# Reading a minibinder's interface with a phasin protein

The target is a phasin domain-containing protein from Rhodobacterales, possibly just one domain of it.

Target sequence: MTKQTQNFDTILRDAMNAFPVNTEAFEDTFKRNAELTEKLSDIVTDAAGRSTELSTDFTRKTLERMGDLTKSKSEPADYAQGVADFSSAQAQAAFDMMNSFAEIAKETQKATVDAMMDAGRAHGTQAAQTAKKTTQRATKTANDAAKATASAA

Starting binder: SYRRVLRQLRREARRLRRRVARSGSPFLEILIIYAEALLDVAEEEPGNPDAAFSALFTLEDIANH

The binder is a 65-residue, three-helix design. Its first helix lies against the target's Phe8, Ile11 and Ala15. Its second runs past the target's Leu36 to Val44 and His123 to Thr141, while its third meets target residues from Phe8 to Asn33. All structures and binding effects here come from prediction, not measurement.

Each design adds swaps to the best design so far, initially the starting one. Swapped residues always belong to the binder.

## 1. Val5→Tyr and Asp50→Thr

Val5 rests on the target's Asp14 and Ala15. Asp50 hydrogen-bonds to target Thr29 and forms a salt bridge with target Arg32. In silico, affinity falls far below that of the starting design. No reliable pose emerges. Tyrosine may crowd a small site, and threonine cannot supply the negative charge.

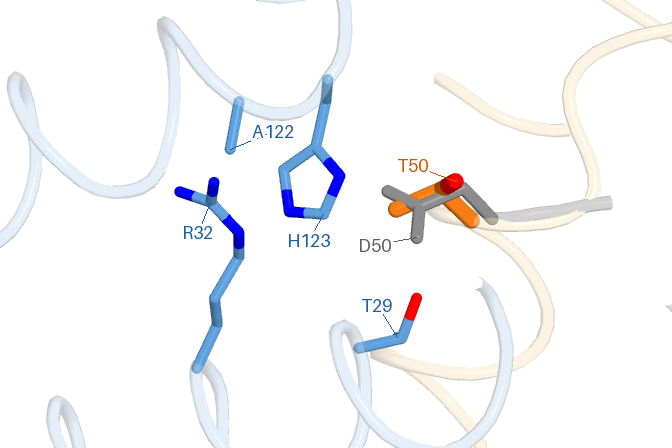
Asp50→Thr near target Thr29, Arg32 and His123, with the old side chain gray, the new one orange and target residues blue. The close-ups each come from a single predicted structure, whose polar contacts are dashed; the text counts only contacts that most of the models share.

## 2. Glu29→Ser, Gly47→Glu and Glu60→Arg

Glu29 touches target Thr141, loop residue Gly47 has no lasting partner, and Glu60 lies on target Phe8, near the like-charged target Asp9. Predicted affinity seems about the same, so the swaps are not kept. Arg60 gains a salt bridge to Asp9, but Ser29 only grazes Thr141 and Glu47 stays unengaged. Gains and losses may cancel.

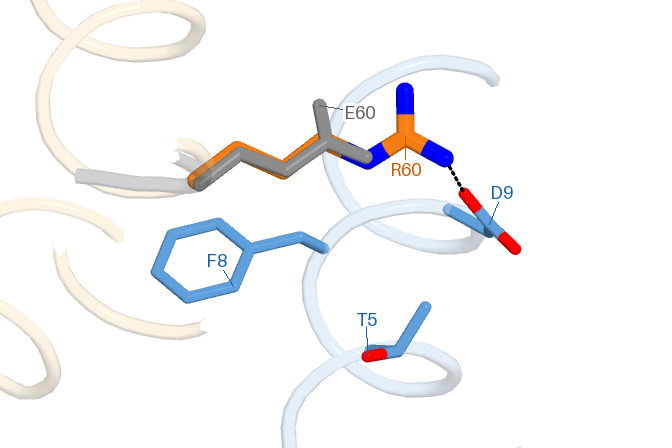
Glu60→Arg beside target Thr5, Phe8 and Asp9.

## 3. Glu12→Phe and Asp50→Glu

Glu12 leans on target Phe8, and Asp50 pairs with target Thr29 and Arg32. The prediction reads: probably a worse binder. Glu50 keeps the salt bridge but loses the hydrogen bond, while Phe12 shifts to target Gln4 and Ile11. Binder Leu59 and Ala63 also leave Phe8, so disturbed packing may contribute.

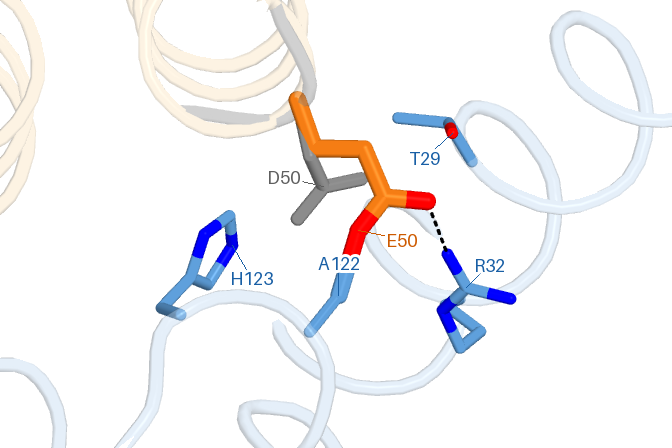
Asp50→Glu beside target Thr29, Arg32 and His123.

## 4. Glu44→Gln and Phe57→Gly

Glu44 hydrogen-bonds to target Gln126, and Phe57 nestles among target Phe26, Thr29, Phe30 and Asn33. With these swaps, the modelled hold loosens sharply. Gln44 still touches Gln126, without the bond, but Gly57 scarcely reaches Asn33. Emptying an aromatic pocket, with a residue that also destabilizes helices, is the likelier cause.

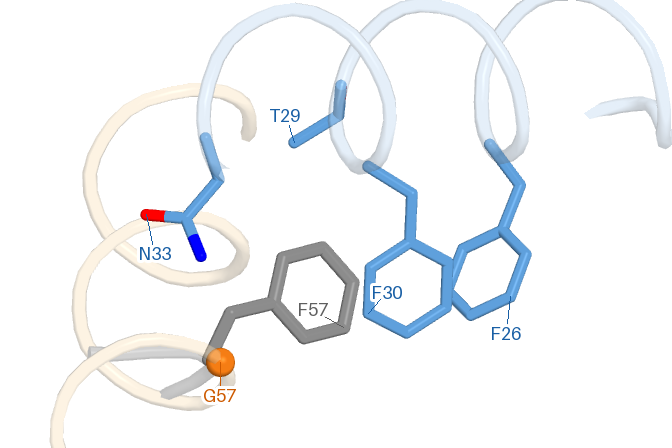
Phe57→Gly among target Phe26, Thr29, Phe30 and Asn33.

## 5. Gln8→Val, Ala51→Tyr and Phe57→Met

Gln8 touches target Ile11 and hydrogen-bonds to target Asp14, Ala51 brushes target His123, and Phe57 fills the aromatic pocket. The swaps render the binder far less potent in the prediction. Its placement becomes uncertain, so the cause could be the lost hydrogen bond, the bulky tyrosine or the missing ring.

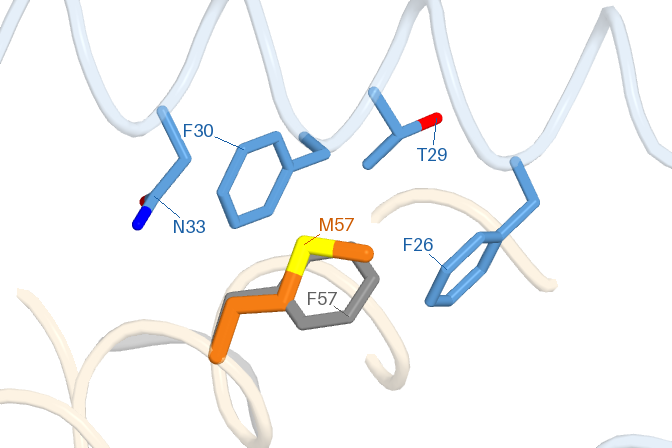
Phe57→Met among target Phe26, Thr29, Phe30 and Asn33.

## 6. Tyr2→Phe, Leu56→Ala and Phe57→Trp

Tyr2 sits on target Phe19, Leu56 covers target Ile11 and Leu12, and Phe57 occupies its pocket. Relative to the best design so far, this is predicted to be a much poorer binder. Phe2 keeps its contact, but Ala56 loses Ile11, and Trp57 trades target Asn33 for Leu12. A larger ring apparently cannot make up for a smaller neighbor, and may itself fit badly.

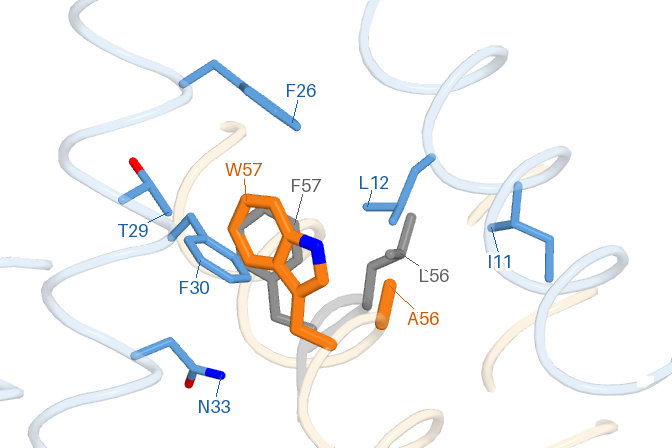
Phe57→Trp and Leu56→Ala against target Ile11, Leu12, Phe26, Phe30 and Asn33.

## 7. Ile30→Leu, Leu31→Tyr and Leu59→Gln

These three hydrophobic residues meet target Ala138, Thr37 and Phe8, respectively. Computed affinity drops steeply, and the model finds no convincing pose. Extra bulk at 31 or a polar amide against Phe8 could be responsible, but the effects cannot be separated.

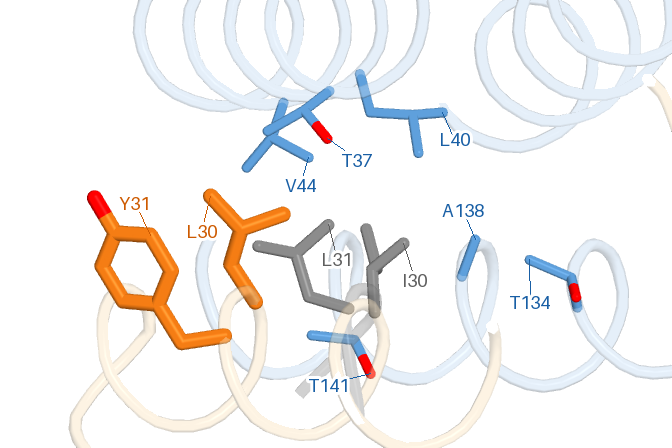
Ile30→Leu and Leu31→Tyr, laid onto the earlier design's pose, near target Thr37, Leu40 and Ala138.

## 8. Leu16→Tyr and Phe27→Ile

Leu16 skims target Gln4 and Phe8, while Phe27 spans target Thr37, Leu40 and Ser41. Affinity appears lower in the model. Tyr16 adds packing and a hydrogen bond to Gln4, but Ile27 gives up Thr37 and Leu40, touching Ser41 and Val44 instead. A branched side chain probably covers this patch less well than a flat ring.

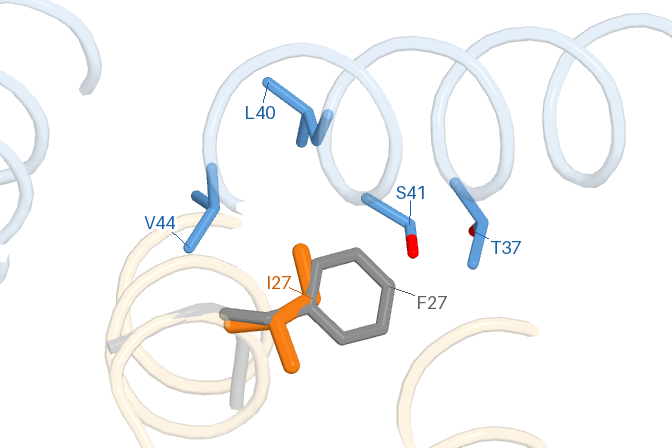
Phe27→Ile against target Thr37, Leu40, Ser41 and Val44.

## 9. Phe27→Asn and Pro49→Ile

Phe27 covers the patch around target Leu40, and Pro49, at the start of the third helix, touches target Phe19 and Val21. The computed verdict is probably a far worse binder, with no dependable pose. Asparagine is ill-suited to covering leucine, and removing proline may alter how the helix begins.

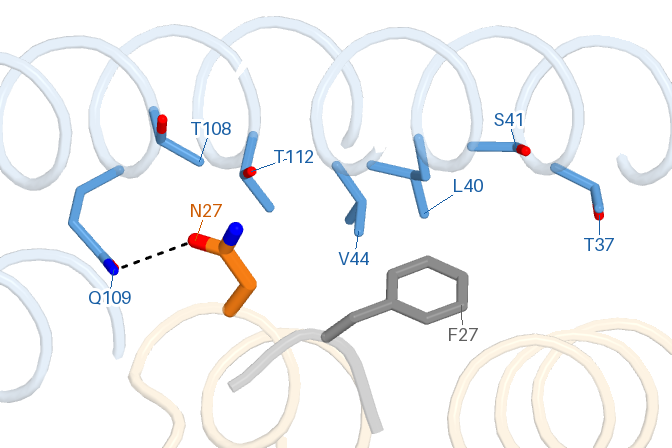
Phe27→Asn near target Thr37, Leu40, Ser41 and Val44.

## 10. Tyr2→Phe, Leu38→Met and Phe53→Leu

Tyr2 contacts target Phe19, and Leu38 has no regular partner. Phe53 reaches target Leu12, Ala15, Met16, Phe19, Val21 and Phe26. With these swaps, the predicted hold is essentially unchanged, and they are set aside. Phe2 stays on Phe19, while Leu53 retains only Val21. Met38 picks up target His123 and may compensate, but the contacts do not fully explain this tolerance.

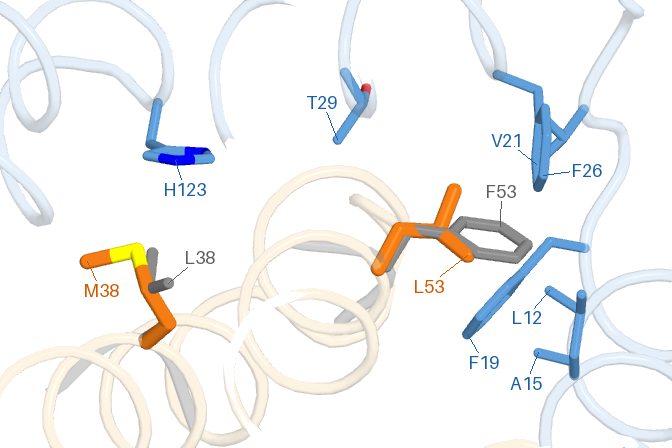
Phe53→Leu and Leu38→Met near target Leu12, Phe19, Val21, Phe26 and His123.

## 11. Arg19→Thr, Phe53→Trp and Asn64→Tyr

Arg19 hydrogen-bonds to target Gln4, Phe53 lies in its broad hydrophobic site, and Asn64 just reaches target Thr5. The swaps leave the binder less potent, by prediction. Thr19 disengages, Tyr64 hydrogen-bonds to Thr5, and Trp53 keeps most of the site except target Val21. The larger ring may be awkward, though no contact clearly accounts for the decline.

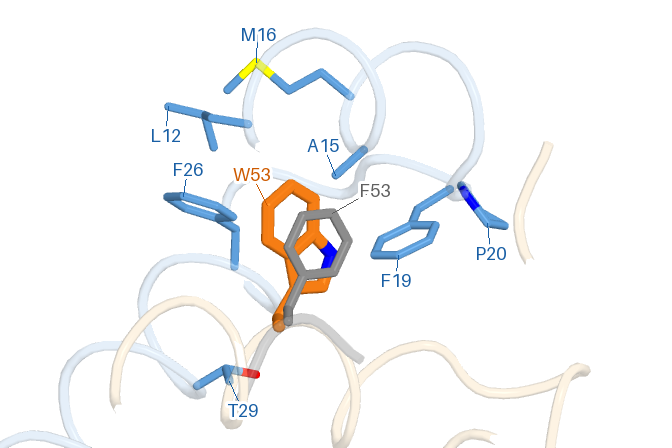
Phe53→Trp among target Leu12, Ala15, Met16, Phe19 and Phe26.

## 12. Pro26→Ala and Phe57→Asn

Pro26 touches target Val44, Thr141 and Ala145, and Phe57 sits between target Phe26 and Phe30. Against the best design so far, the result is an expected poorer binder. Ala26 makes only glancing contact. Asn57 keeps Phe30 and hydrogen-bonds to target Asn33 but loses Phe26 and Thr29. The new bond seemingly does not repay the packing lost at both positions.

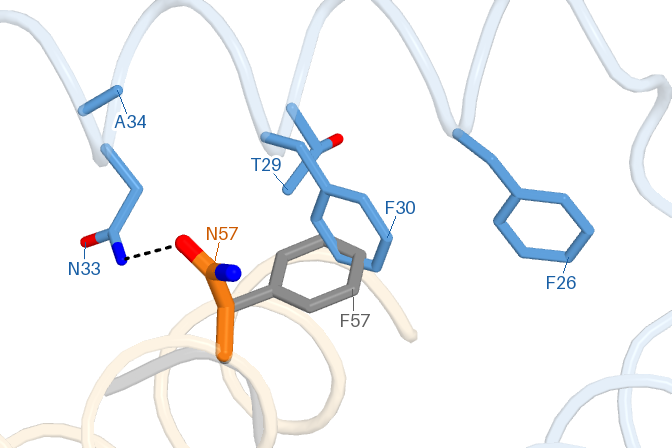
Phe57→Asn among target Phe26, Thr29, Phe30 and Asn33.

## 13. Asn48→His and Leu56→Val

Loop residue Asn48 grazes target Ala122 and His123, while Leu56 bridges target Ile11 and Leu12. In silico, affinity declines. His48 gains a hydrogen bond to the backbone of His123, but Val56 loses Ile11, as alanine did. This suggests position 56 needs leucine's reach.

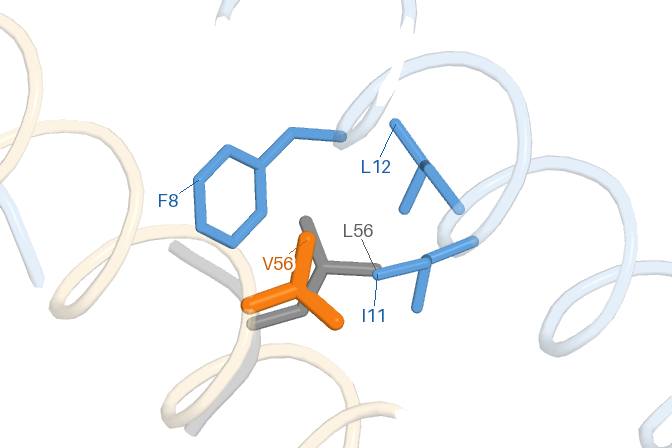
Leu56→Val beside target Phe8, Ile11 and Leu12.

## 14. Arg17→Asp and Arg19→Gln

Arg17 sits near the like-charged target Arg137, and Arg19 bonds to target Gln4. Modelled affinity looks about the same, so the starting design stays. Neither new residue holds a contact. Either both arginines matter little, or relieving the repulsion offsets losing the bond.

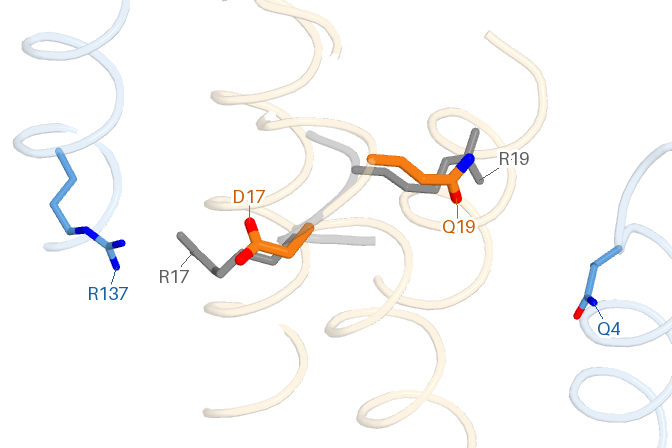
Arg17→Asp and Arg19→Gln with target Arg137 and Gln4.

## 15. Glu12→Asp and Glu45→Trp

Glu12 rests on target Phe8, and loop residue Glu45 lightly touches target His123, Thr125 and Gln126. The model's call is probably a worse binder. Asp12 keeps Phe8 and hydrogen-bonds to target Asn7, while Trp45 lies against Gln126. These contacts do not explain the loss.

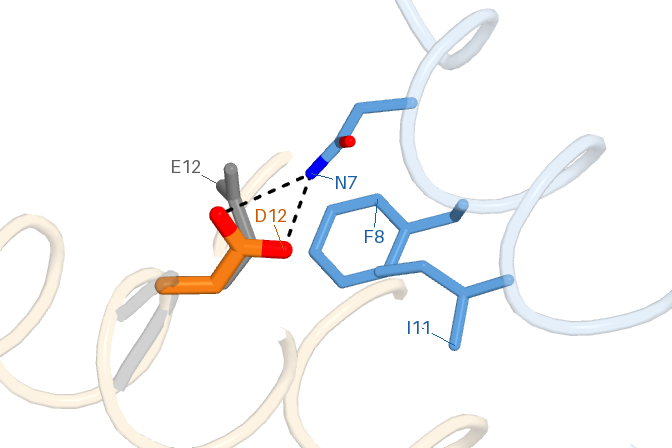
Glu12→Asp beside target Asn7, Phe8 and Ile11.

## 16. Ile33→Val and Asp61→Arg

Ile33 leans on target Arg137, and Asp61 hardly reaches target Asn33 and Thr37. With these swaps, the predicted hold tightens, and both carry forward. Val33 moves to target Thr134. Arg61 hydrogen-bonds to Asn33 and lies along target Ala34 and Thr37, so its longer reach is a plausible contributor.

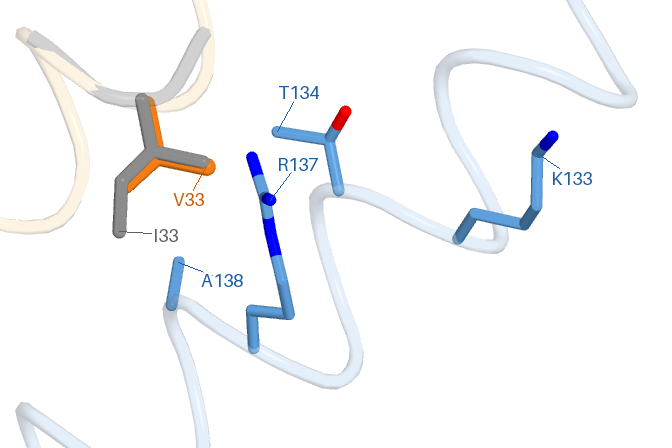
Ile33→Val near target Lys133, Thr134, Arg137 and Ala138.

## 17. Val33→Glu, Asn48→Asp and Ser54→Asn

In the new best design so far, Val33 touches target Thr134, Asn48 has no stable contact, and Ser54 makes a backbone hydrogen bond with target Asn33. The swaps render the binder more potent in the model, and all are kept. Glu33 adds a salt bridge to target Arg137. Asn54 adds another hydrogen bond to Asn33 and touches target Thr29, while Asp48 only brushes target His123. Better polar matching at 33 and 54 probably helps.

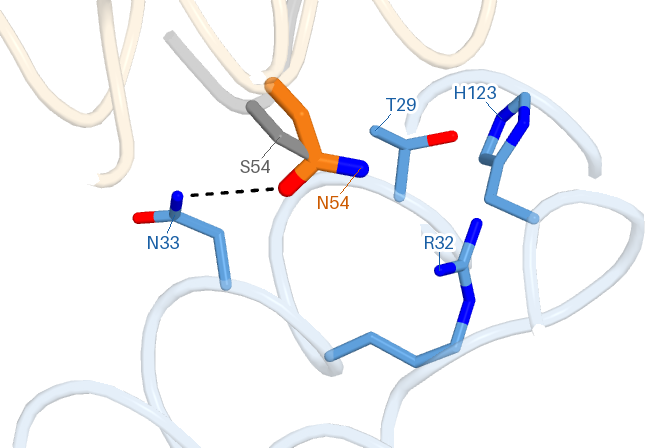
Ser54→Asn beside target Thr29, Arg32 and Asn33.

## 18. Glu29→Ser and Ile30→Leu

Glu29 now skims target Thr134 and Arg137, and Ile30 contacts target Leu40, Thr134 and Ala138. Relative to the best design so far, this is a better predicted binder, and it takes over. Ser29 barely engages. Leu30 keeps Leu40 and reaches target Thr112, while binder Glu33 now touches target Ala138 and hydrogen-bonds to Thr141. The helix may be seated better. Both swaps appeared in discarded designs, so their context seems to matter.

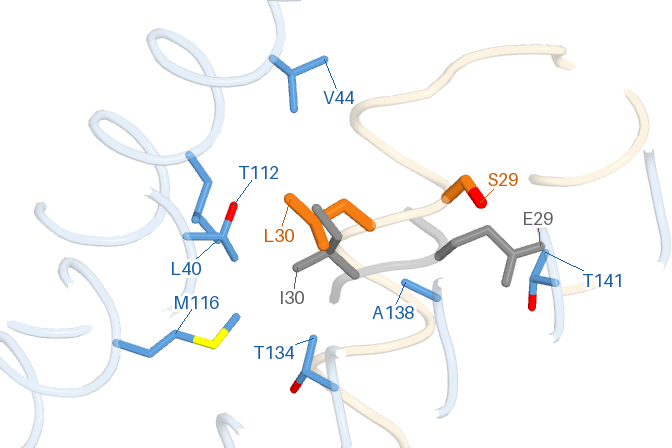
Ile30→Leu and Glu29→Ser near target Leu40, Thr112, Thr134 and Thr141.

## 19. Leu16→Ala and Glu33→Met

Leu16 grazes target Gln4 and Phe8. Glu33 lies against target Arg137 and Ala138 and bonds to target Thr141. Computed affinity declines, so these swaps are dropped. Ala16 loses contact, and Met33 touches only target Thr134. Losing the carboxylate in this polar, positively charged stretch is the likelier cause.

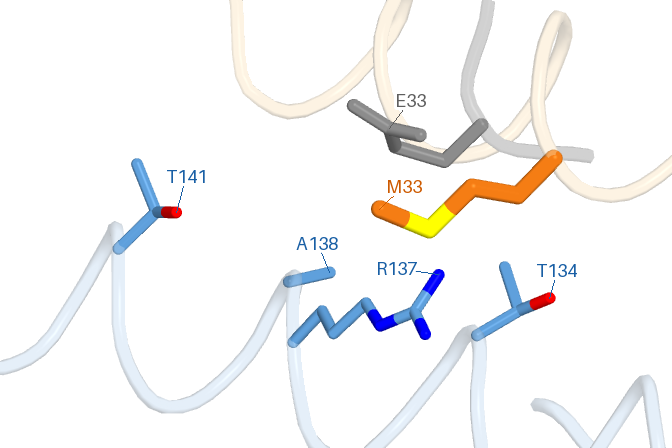
Glu33→Met near target Thr134, Arg137, Ala138 and Thr141.

## What this target wants

Design 18 is the best overall, with a confidently modelled interface and far better predicted binding than the start. It carries Glu29→Ser, Ile30→Leu, Ile33→Glu, Asn48→Asp, Ser54→Asn and Asp61→Arg.

Final binder: SYRRVLRQLRREARRLRRRVARSGSPFLSLLIEYAEALLDVAEEEPGDPDAAFNALFTLERIANH

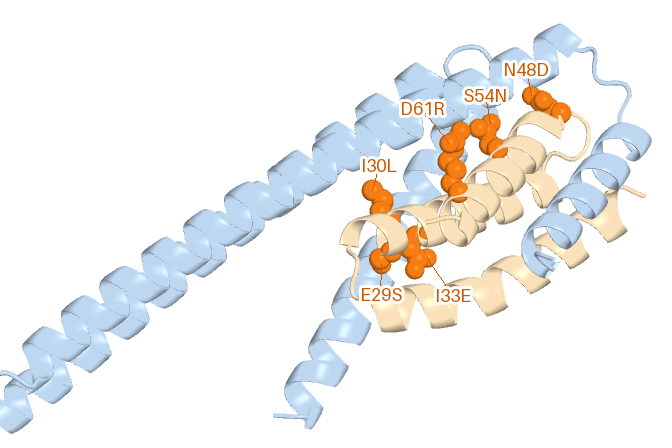
The final complex, with the target pale blue, the binder pale orange and side chains that differ from the start as orange spheres.

Swaps always came in groups, so each preference is an inference. The predictions favor keeping the binder's hydrophobic anchors: Phe57 between target Phe26 and Phe30, Leu56 across target Ile11 and Leu12, and Phe27 on target Leu40, joined there by Leu30. Binder Phe53 also packs broadly, though leucine is tolerated there in one combination.

Around these anchors, the predictions favor matched polar groups. Binder Asp50 pairs with target Thr29 and Arg32, binder Asn54 and Arg61 bond to target Asn33, and binder Glu33 suits target Arg137 and Thr141.

They argue against shortening position 56, removing the ring at 27 or 57, enlarging 53 or 57 to tryptophan, and replacing Asp50. New contacts at the edges do not appear to make up for a disturbed anchor.